Reading a Two-Helix Binder Against Phage Shock Protein A

The target is phage shock protein A from Bacteria, a protein of the bacterial envelope stress response. The binder is a minibinder, a small two-helix protein. Every structure and every outcome here is computed; nothing has been measured, so whether any of these designs binds is unknown.

Target sequence: MGIMTRLLRLCKADVHGVMDQLEDKGLLLKQYLREMETSLEHKERQVAGLAERHGRLTRQIVRHGEEMDKLERDLVLALKKEKDDIARVLIRRRRTLETASRHLKEQADTISDEKSQLAETLGQQRLQYETLKAGADAYCRRHVDRLFDTDAVPSTGAAYADSPLDEEIELELLERKEALREGGIS

Starting binder sequence: SDDSSEDLRMLKDIAGVFGEFIALFKKPIKRSGDFDEDDKKDLDFFERMYKDLKKLVKEEERQ

Modelled complex:
Amino acid sequence: MGIMTRLLRLCKADVHGVMDQLEDKGLLLKQYLREMETSLEHKERQVAGLAERHGRLTRQIVRHGEEMDKLERDLVLALKKEKDDIARVLIRRRRTLETASRHLKEQADTISDEKSQLAETLGQQRLQYETLKAGADAYCRRHVDRLFDTDAVPSTGAAYADSPLDEEIELELLERKEALREGGIS
Amino acid sequence: SDDSSEDLRMLKDIAGVFGEFIALFKKPIKRSGDFDEDDKKDLDFFERMYKDLKKLVKEEERQ
Repeated sequence: MGIMTRLLRLCKADVHGVMDQLEDKGLLLKQYLREMETSLEHKERQVAGLAERHGRLTRQIVRHGEEMDKLERDLVLALKKEKDDIARVLIRRRRTLETASRHLKEQADTISDEKSQLAETLGQQRLQYETLKAGADAYCRRHVDRLFDTDAVPSTGAAYADSPLDEEIELELLERKEALREGGIS
Repeated sequence: SDDSSEDLRMLKDIAGVFGEFIALFKKPIKRSGDFDEDDKKDLDFFERMYKDLKKLVKEEERQ
């Protein structure tokens, strides 16, 4: 309960170098985590883009298949009616669509493979990010706890054990501000 | 002390995880063969961060 009072006393009596070192390490770790998260978000958008491209190719392949089916039905009818000139045109158009469809399928397979490889790597990197975030938090907490393990007797400030309450108030203030942002207009 | 040994262990673990993250980031996409501009900037930044983190580990070992 007197932890904040002890921390405030240490800050008042500390050497600037010690506090600057702690703040610099904390800022460094926060910067690492921020840049990692931003990079992961960018790659997640890349995966979504590949999925969208794959979807467009798949829809085009379906449309080509429907057209090829229609051409096949028309070809059978043209052959039954002995309309050889029409039949030749339909055979040529069907062969052209077959070639185009094959190329689209190759592109779709390439994109699907690329998406799968990127998504697998991204999943591993997301796990690494969460591991690093947890480790950084634990490391920072140990440094704060060491500052409080000194034998310093709480001063008059310990009678104001409201220092932990002040942290709780600041946390609640932050939470309420965040809820207003999520509530729509900020 | 035991606390210093644990802090050093934790810093080494953090550096190890970050090194693995960078290694996966360097894995090239075989199509095109090139990093895009944003990936190059991110890699440069991560390499500097890794270098700084390794210096911190080395300094903690000296303590």

In the modelled complex, the binder lies against two helical stretches of the target, one around Lys25 to Arg53 and the other around Glu114 to Arg146. Binder helix 1 begins with acids: Asp3 and Asp7 form salt bridges with target Arg142, and Asp7 also reaches Arg146. Further along, Ile14, Val17, Phe18 and Phe21 form a greasy stripe over target Met36, Leu40 and Leu132. Binder helix 2 covers the first stretch, with Phe45, Phe46 and Met49 near target Tyr32 and Glu35, and Glu60 paired with Lys25. Each trial below changes several residues of the parent sequence at once, so its outcome belongs to the whole set.

Trial 1. The mutations are Asp7Leu, Glu20Phe, Arg31Thr and Met49Phe. In the parent sequence, Asp7 pairs with target Arg142 and Arg146, Met49 lies against Gln31, Tyr32 and Glu35, and Glu20 and Arg31 make only slight contact. Predicted affinity falls sharply, and the parent sequence stays. The model gives no reliable placement for the variant, so its new contacts cannot be read. One likely factor is that leucine, being uncharged, cannot replace the salt bridges of Asp7.

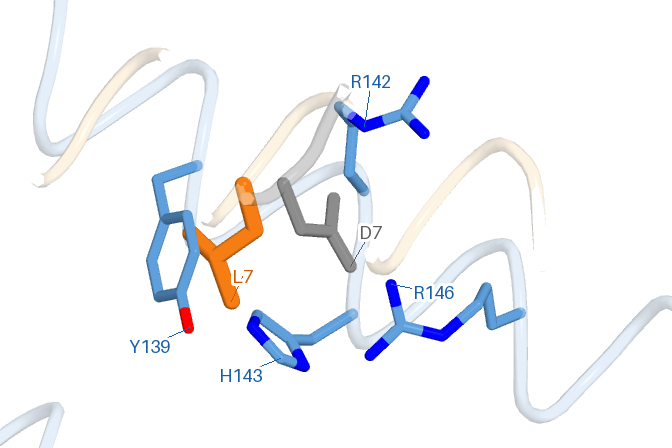
Asp7Leu in close-up, laid onto the earlier design's pose, with target Tyr139, Arg142, His143 and Arg146; the old side chain is gray, the new one orange and the target's residues blue. In every panel, a dashed line is a polar contact in that particular model; the discussion ignores those that don't recur across predictions.

Trial 2. The mutations are Glu6Asp, Val17Leu and Phe21Arg. Glu6 rests on target Arg142, Val17 on Gln128 and Leu132, and Phe21 on Met36, Leu40, Gln125 and Gln128. This variant is a far poorer predicted binder, and the parent sequence is kept. Its pose is too uncertain to interpret. Arginine probably suits position 21 badly, since it brings a charge to a place where phenylalanine meets Met36 and Leu40.

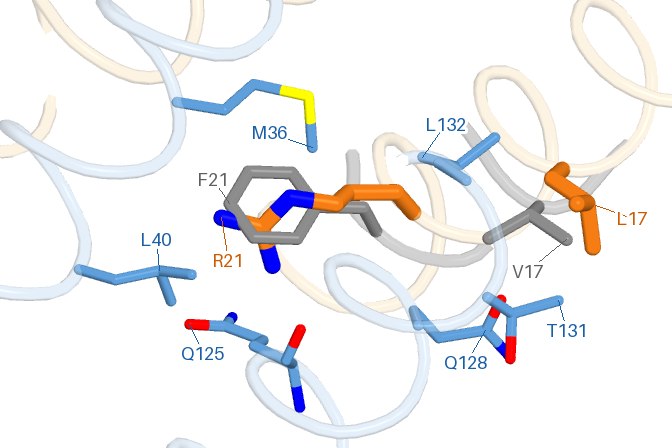
Phe21Arg and Val17Leu, with target Met36, Leu40, Gln125, Gln128, Thr131 and Leu132.

Trial 3. The mutations are Glu6Trp, Val17Ile and Asp39Glu. Glu6 and Val17 sit as before, and Asp39, at the start of helix 2, forms a salt bridge with target Lys43. Together the changes are expected to hurt, and the parent sequence stands. The binder adopts a different pose: Trp6 now meets Met36, Leu40 and Gln125, Ile17 moves to Lys25, Leu28 and Leu29, and Glu39 pairs with Arg146. With everything displaced, the contacts do not show which change matters most.

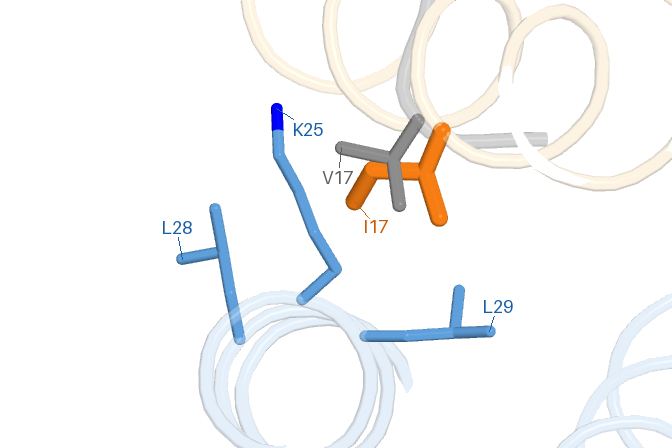
Val17Ile, with the old binder laid onto the new pose, and target Lys25, Leu28 and Leu29.

Trial 4. The mutations are Met10Phe, Phe21Trp and Leu24Asp, all in helix 1. Met10 touches target Ala138, Tyr139 and Arg142; Phe21 touches Met36, Leu40, Gln125 and Gln128; Leu24 lies on Thr121, Gln124 and Gln125. Predicted affinity rises, and all three mutations enter the parent sequence. Phe10 now fits against Leu29, Leu132, Gly135 and Ala136. Trp21 keeps Met36, Leu40 and Gln125 and hydrogen-bonds to Gln128, while Asp24 forms a salt bridge with Lys43 and a hydrogen bond with Gln125. Asp3 loses its bonds to Arg142, though Glu6 gains a salt bridge there. A plausible reason is that the new acid finds a basic partner while the aromatics keep apolar company.

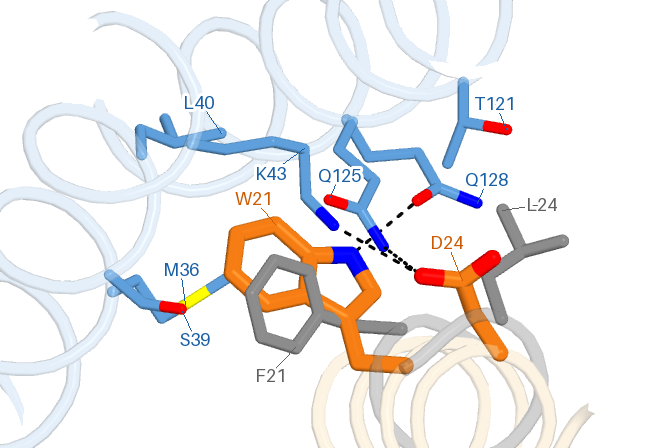
Phe21Trp and Leu24Asp, with the old binder laid onto the new pose, and target Met36, Ser39, Leu40, Lys43, Thr121, Gln125 and Gln128.

Trial 5. The mutations are Val17Thr, Glu20Lys and Lys30Glu. Val17 lies on target Gln128 and Leu132, Glu20 hydrogen-bonds to Gln128, and Lys30, in the loop, only grazes Glu114 and Gln117. A large fall in predicted affinity follows, so the parent sequence is unchanged. Thr17 holds the same neighbors, Lys20 hardly meets Gln128, and Glu30 has no steady partner. The pose also shifts, and Phe10 loses Leu132 and Ala136. That loss of apolar contact may contribute, but the trial does not isolate a cause.

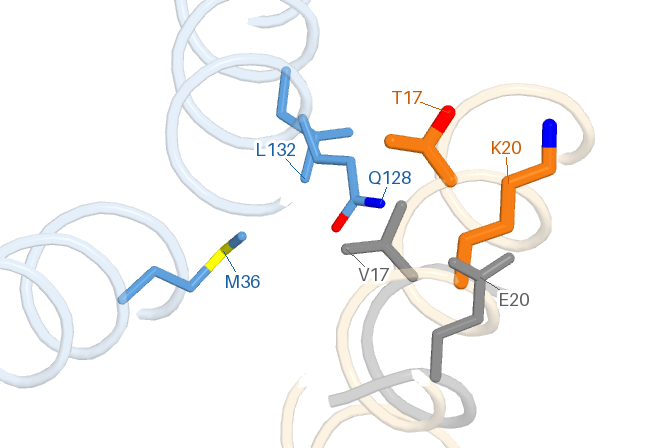
Val17Thr and Glu20Lys, with target Met36, Gln128 and Leu132.

Trial 6. The mutations are Ile14Asn, Asp24His and Asp38Ser. Ile14 rests on target Leu132, Asp24 pairs with Lys43, and Asp38 lies against His42. The variant is a much poorer predicted binder, and the parent sequence remains. No trustworthy pose emerges. Asparagine is polar where isoleucine meets a leucine, which probably costs something.

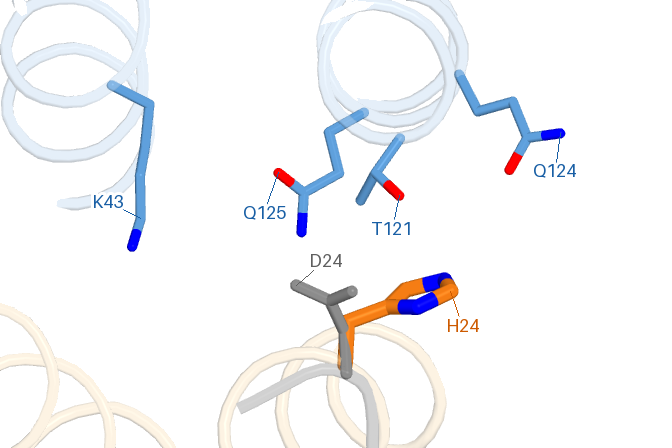
Asp24His, with target Lys43, Thr121, Gln124 and Gln125.

Trial 7. The mutations are Asp7His, Lys30His and Asp38Asn. Asp7 touches target Tyr139 and pairs with Arg142, Lys30 makes faint contact with Glu114 and Gln117, and Asp38 lies on His42. The set is expected to hurt, and it is not carried forward. His7 turns to Lys25, Leu29 and Tyr139, His30 reaches Leu118, and Asn38 has little hold on His42. The likeliest cost is the lost salt bridge to Arg142.

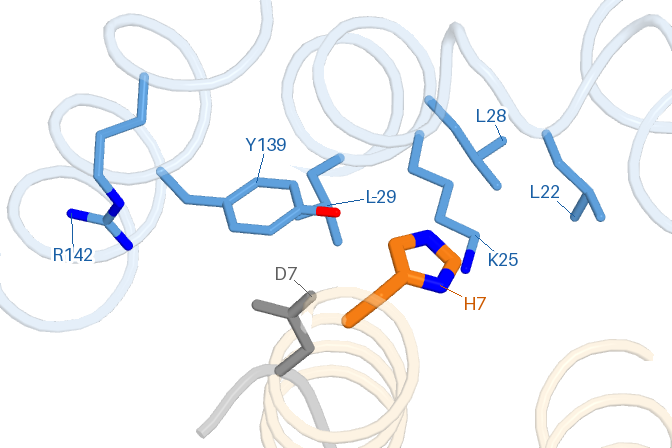
Asp7His, with target Leu22, Lys25, Leu28, Leu29, Tyr139 and Arg142.

Trial 8. The mutations are Phe10Ile, Asp13Ser and Val17Thr. Phe10 sits against target Leu29, Leu132, Gly135 and Ala136, Val17 against Gln128 and Leu132, and Asp13 only skims Leu132. Predicted affinity drops a long way, leaving the parent sequence in place. The model does not settle on a pose. Isoleucine is smaller than phenylalanine and not aromatic, so it may fill the site less well.

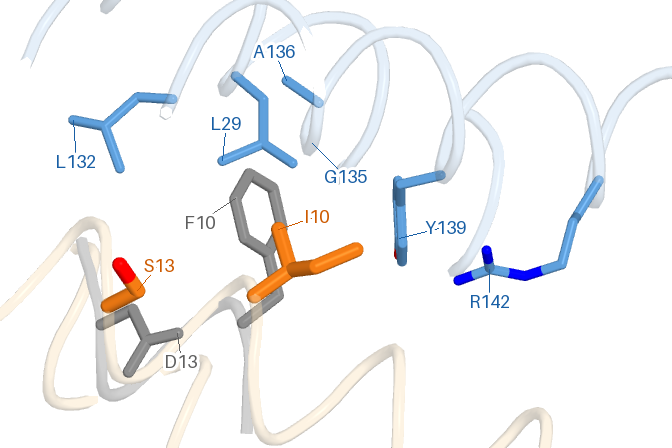
Phe10Ile and Asp13Ser, with target Leu29, Leu132, Gly135, Ala136, Tyr139 and Arg142.

Trial 9. The mutations are Asp7Asn, Glu20Arg, Asp24Asn and Asp42Glu. Asp7 and Asp24 pair with target Arg142 and Lys43, Glu20 hydrogen-bonds to Gln128, and Asp42, in helix 2, hydrogen-bonds to Ser39. This is a far poorer predicted binder, and the parent sequence holds. Asn7 is left with a weak touch on Tyr139, Arg20 lies on Gln128, Asn24 hydrogen-bonds to Gln128, and Glu42 comes near Glu35, a like charge. Losing two salt bridges probably weighs heavily.

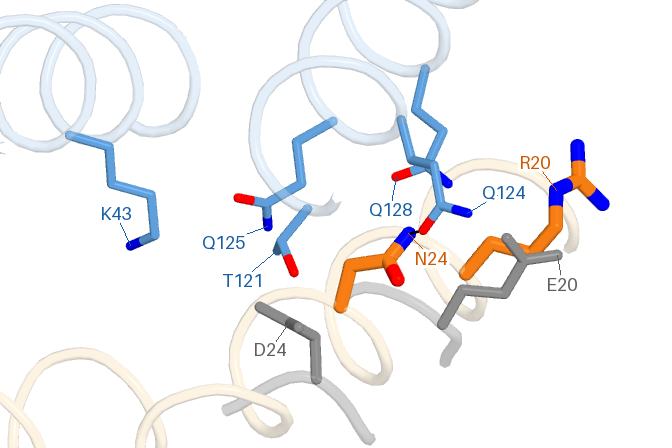
Asp24Asn and Glu20Arg, with target Lys43, Thr121, Gln124, Gln125 and Gln128.

Trial 10. The mutations are Phe25Ser, Lys30Glu and Phe45Met. Phe25 has only a light touch on target Ser39, Lys30 a light one on Glu114 and Gln117, and Phe45 lies on Glu35. Predicted affinity is essentially unchanged, and the parent sequence is retained. Ser25 and Glu30 have no steady partners, while Met45 still covers Glu35. The residues replaced at 25 and 30 contributed little contact, which may be why little changes.

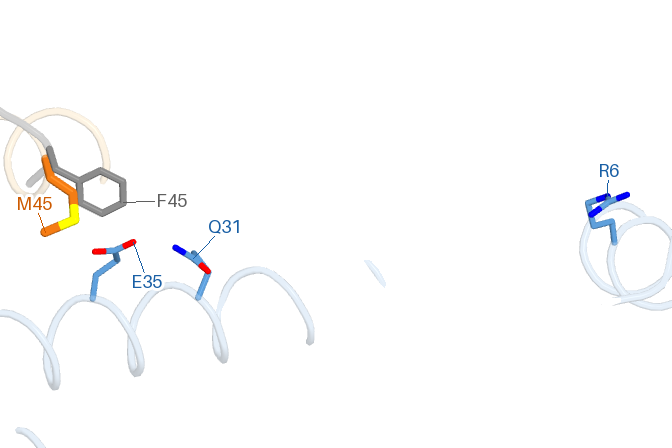
Phe45Met, with target Arg6, Gln31 and Glu35.

Trial 11. The mutations are Phe18Leu, Asp36Ser and Met49Gln. Phe18 lies on target Tyr32 and Met36, Asp36 hydrogen-bonds to His42, and Met49 covers Tyr32. Predicted affinity falls steeply, and none of the three is kept. Leu18 retains Met36 but not Tyr32, Ser36 has no steady contact, and Gln49 stays on Tyr32. The loss of an aromatic side chain beside Tyr32 is one probable factor.

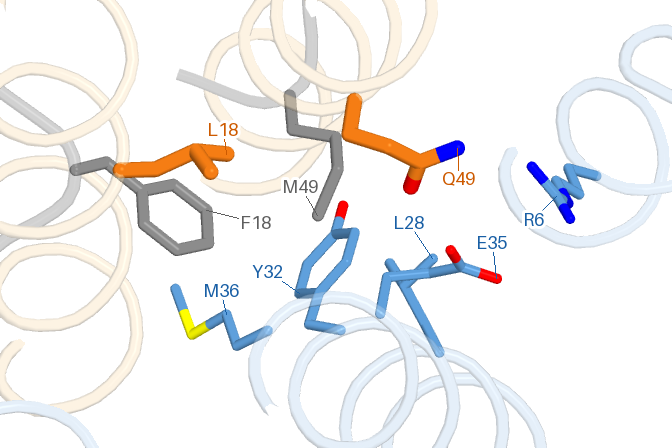
Met49Gln and Phe18Leu, with target Arg6, Leu28, Tyr32, Glu35 and Met36.

Trial 12. The mutations are Phe18Lys, Asp52His and Leu53Gln. Phe18 again covers target Tyr32 and Met36, Leu53 lies on Tyr32, and Asp52 has no steady contact. The result is a far poorer predicted binder, so the parent sequence continues. The new pose cannot be trusted in detail. Lysine puts a charge where phenylalanine met Met36, a likely penalty.

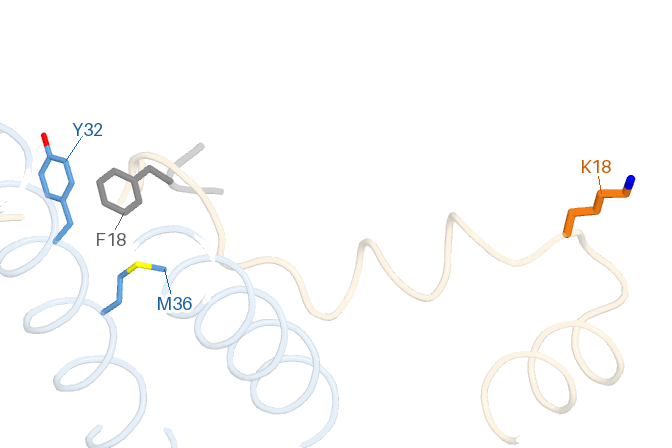
Phe18Lys, laid onto the earlier design's pose, with target Tyr32 and Met36.

Trial 13. The mutations are Asp3Ala, Asp13Gly and Phe18Glu. Asp3 forms a salt bridge with target Arg146, Asp13 barely meets Leu132, and Phe18 covers Tyr32 and Met36. The combination is expected to hurt, and the parent sequence is kept. Ala3 has only slight contact with the arginines, Gly13 has none that lasts, and Glu18 keeps Tyr32 but loses Met36. Alanine cannot form the salt bridge, which probably accounts for part of the fall.

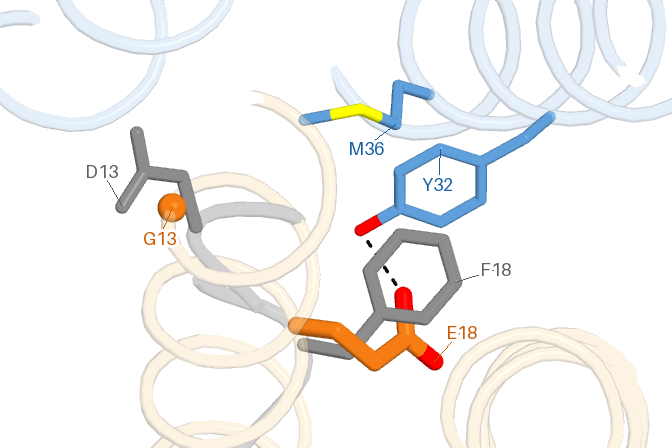
Phe18Glu and Asp13Gly, with target Tyr32 and Met36.

Trial 14. The mutations are Leu11Tyr, Phe25Tyr and Gln63Lys. Leu11 and Gln63 have no steady contact, and Phe25 has only a light one with target Ser39. Predicted affinity rises, and all three join the parent sequence. Tyr11 lies on Lys25 and Tyr139, Tyr25 hydrogen-bonds to Ser39 and Lys43, and Lys63 still touches nothing steadily. Tyrosine offers both an aromatic ring and a polar hydroxyl, which may explain the added contacts.

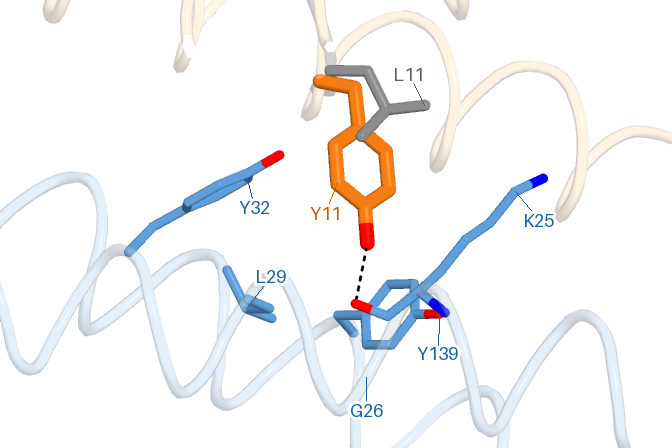
Leu11Tyr, with target Lys25, Gly26, Leu29, Tyr32 and Tyr139.

Trial 15. The mutations are Phe10Glu, Phe45Leu, Phe46Leu and Glu60Ala. Phe10 sits among target Leu29, Leu132, Gly135, Ala136 and Tyr139; Phe45 lies on Gln31 and Glu35, Phe46 on Met36 and Ser39, and Glu60 just reaches Lys25. The variant is a far poorer predicted binder, and the parent sequence stays. Its placement is unreliable. A charged glutamate in the apolar surroundings of Phe10 is a likely contributor.

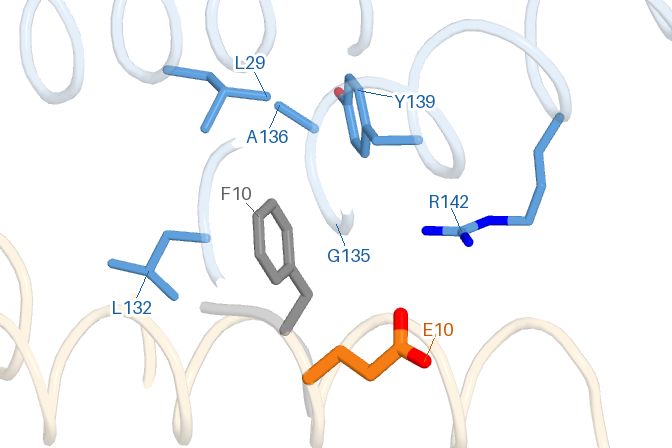
Phe10Glu, laid onto the earlier design's pose, with target Leu29, Leu132, Gly135, Ala136, Tyr139 and Arg142.

Trial 16. The mutations are Ile14Phe, Asp38His, Phe45Met and Leu53Met. Ile14 lies on target Tyr32 and Leu132, Asp38 on His42, Phe45 on Gln31 and Glu35, and Leu53 just touches Tyr32. This is a better predicted binder, and all four mutations become part of the parent sequence. Phe14 now meets Leu29, Tyr32, Leu33, Met36 and Leu132. Met53 covers Leu29 and Tyr32, His38 stays on His42, and Met45 stays on Glu35. The larger, aromatic Phe14 probably helps by covering more apolar surface.

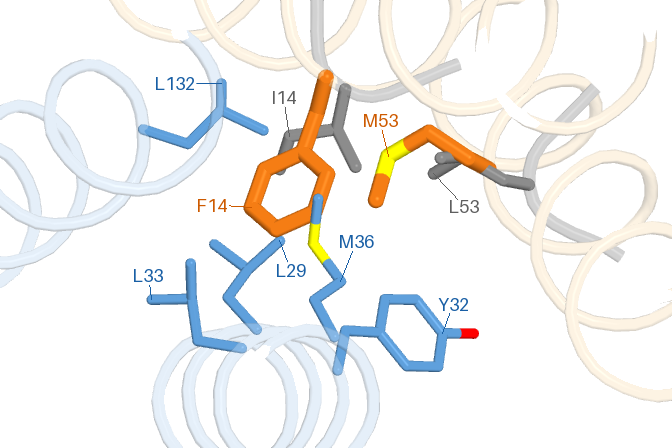
Ile14Phe and Leu53Met, with target Leu29, Tyr32, Leu33, Met36 and Leu132.

Trial 17. The mutations are Glu6Asp, Glu20Lys, Arg31Val and Ser32Thr. Glu6 lies on target Arg142, Glu20 hydrogen-bonds to Gln128, Arg31 grazes Glu114, and Ser32 hydrogen-bonds to Arg53 and, through its backbone, to Glu114. Predicted affinity barely moves, and the parent sequence is left as it is. Asp6 stays on Arg142, Lys20 loses its firm hold on Gln128, Val31 gains a backbone hydrogen bond to Glu114, and Thr32 has little contact with Arg53. Gains and losses may roughly cancel.

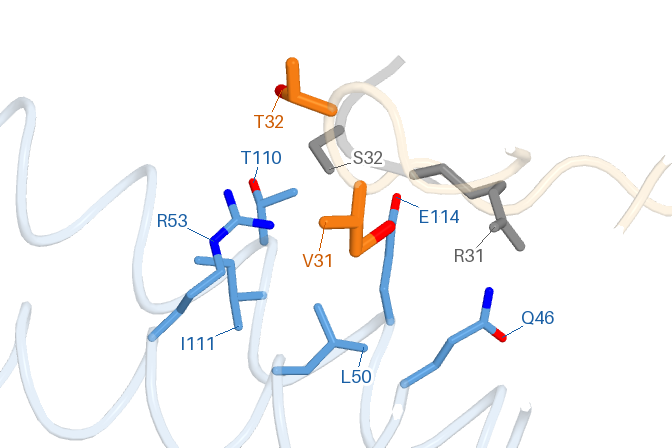
Arg31Val and Ser32Thr, with target Gln46, Leu50, Arg53, Thr110, Ile111 and Glu114.

Trial 18. The mutations are Ser1Pro, Asp3Trp, Asp7Asn and Tyr11Lys. Ser1 is free of the target, Asp3 pairs with target Arg146, Asp7 pairs with Arg142 and hydrogen-bonds to His143, and Tyr11 hydrogen-bonds to Tyr139. Predicted affinity falls heavily, and the parent sequence is not replaced. Trp3 lies on His143 and Arg146, Asn7 keeps hydrogen bonds to Tyr139 and His143, and Lys11 has no steady contact. The pose shifts as well. Replacing two acids near the arginines with uncharged residues is a probable cost.

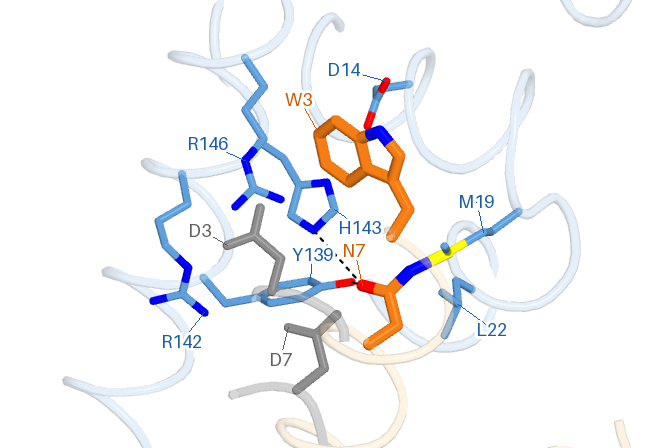
Asp7Asn and Asp3Trp, with target Asp14, Met19, Leu22, Tyr139, Arg142, His143 and Arg146.

The best design is therefore the parent sequence formed in trial 16, which combines the mutations of trials 4, 14 and 16. It is a far better predicted binder than the starting design, and its modelled interface is confident.

Final binder sequence: SDDSSEDLRFYKDFAGVFGEWIADYKKPIKRSGDFDEHDKKDLDMFERMYKDMKKLVKEEERK

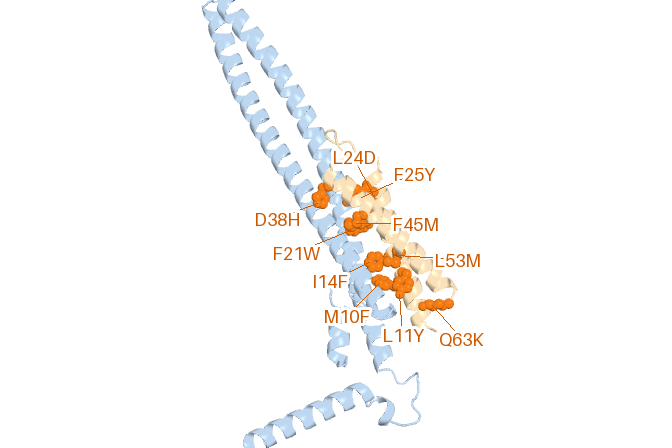
The whole final complex, with the target pale blue, the binder pale orange, and the side chains that differ from the start shown as orange spheres.

What does this target want from a binder? The predictions favor acids at the start of helix 1, where Asp3 and Asp7 face target Arg142 and Arg146. Every set that replaces either one does worse, though always alongside other changes. Glu6 can become aspartate at little cost in one combination, so the charge there may matter more than the length.

Along the middle of helix 1, the predictions favor large apolar or aromatic side chains: Phe10, Phe14, Phe18 and Trp21, over target Leu29, Met36 and Leu132. Polar or charged replacements there appear only in sets that fall. Val17 is best left alone, since leucine, isoleucine and threonine all appear in losing sets. Tyrosine is favored at 11 and 25, and aspartate at 24, near Lys43.

On helix 2, Met49 and Met53 suit target Tyr32, while position 45 accepts methionine in place of phenylalanine. Positions 20 and 30 are less clear, because their changes appear both in neutral sets and in losing ones. The main things to avoid are giving up the acids that face the target's arginines and placing charge in the greasy stripe. Because the mutations were tried in groups, these remain predicted tendencies, not proven single effects.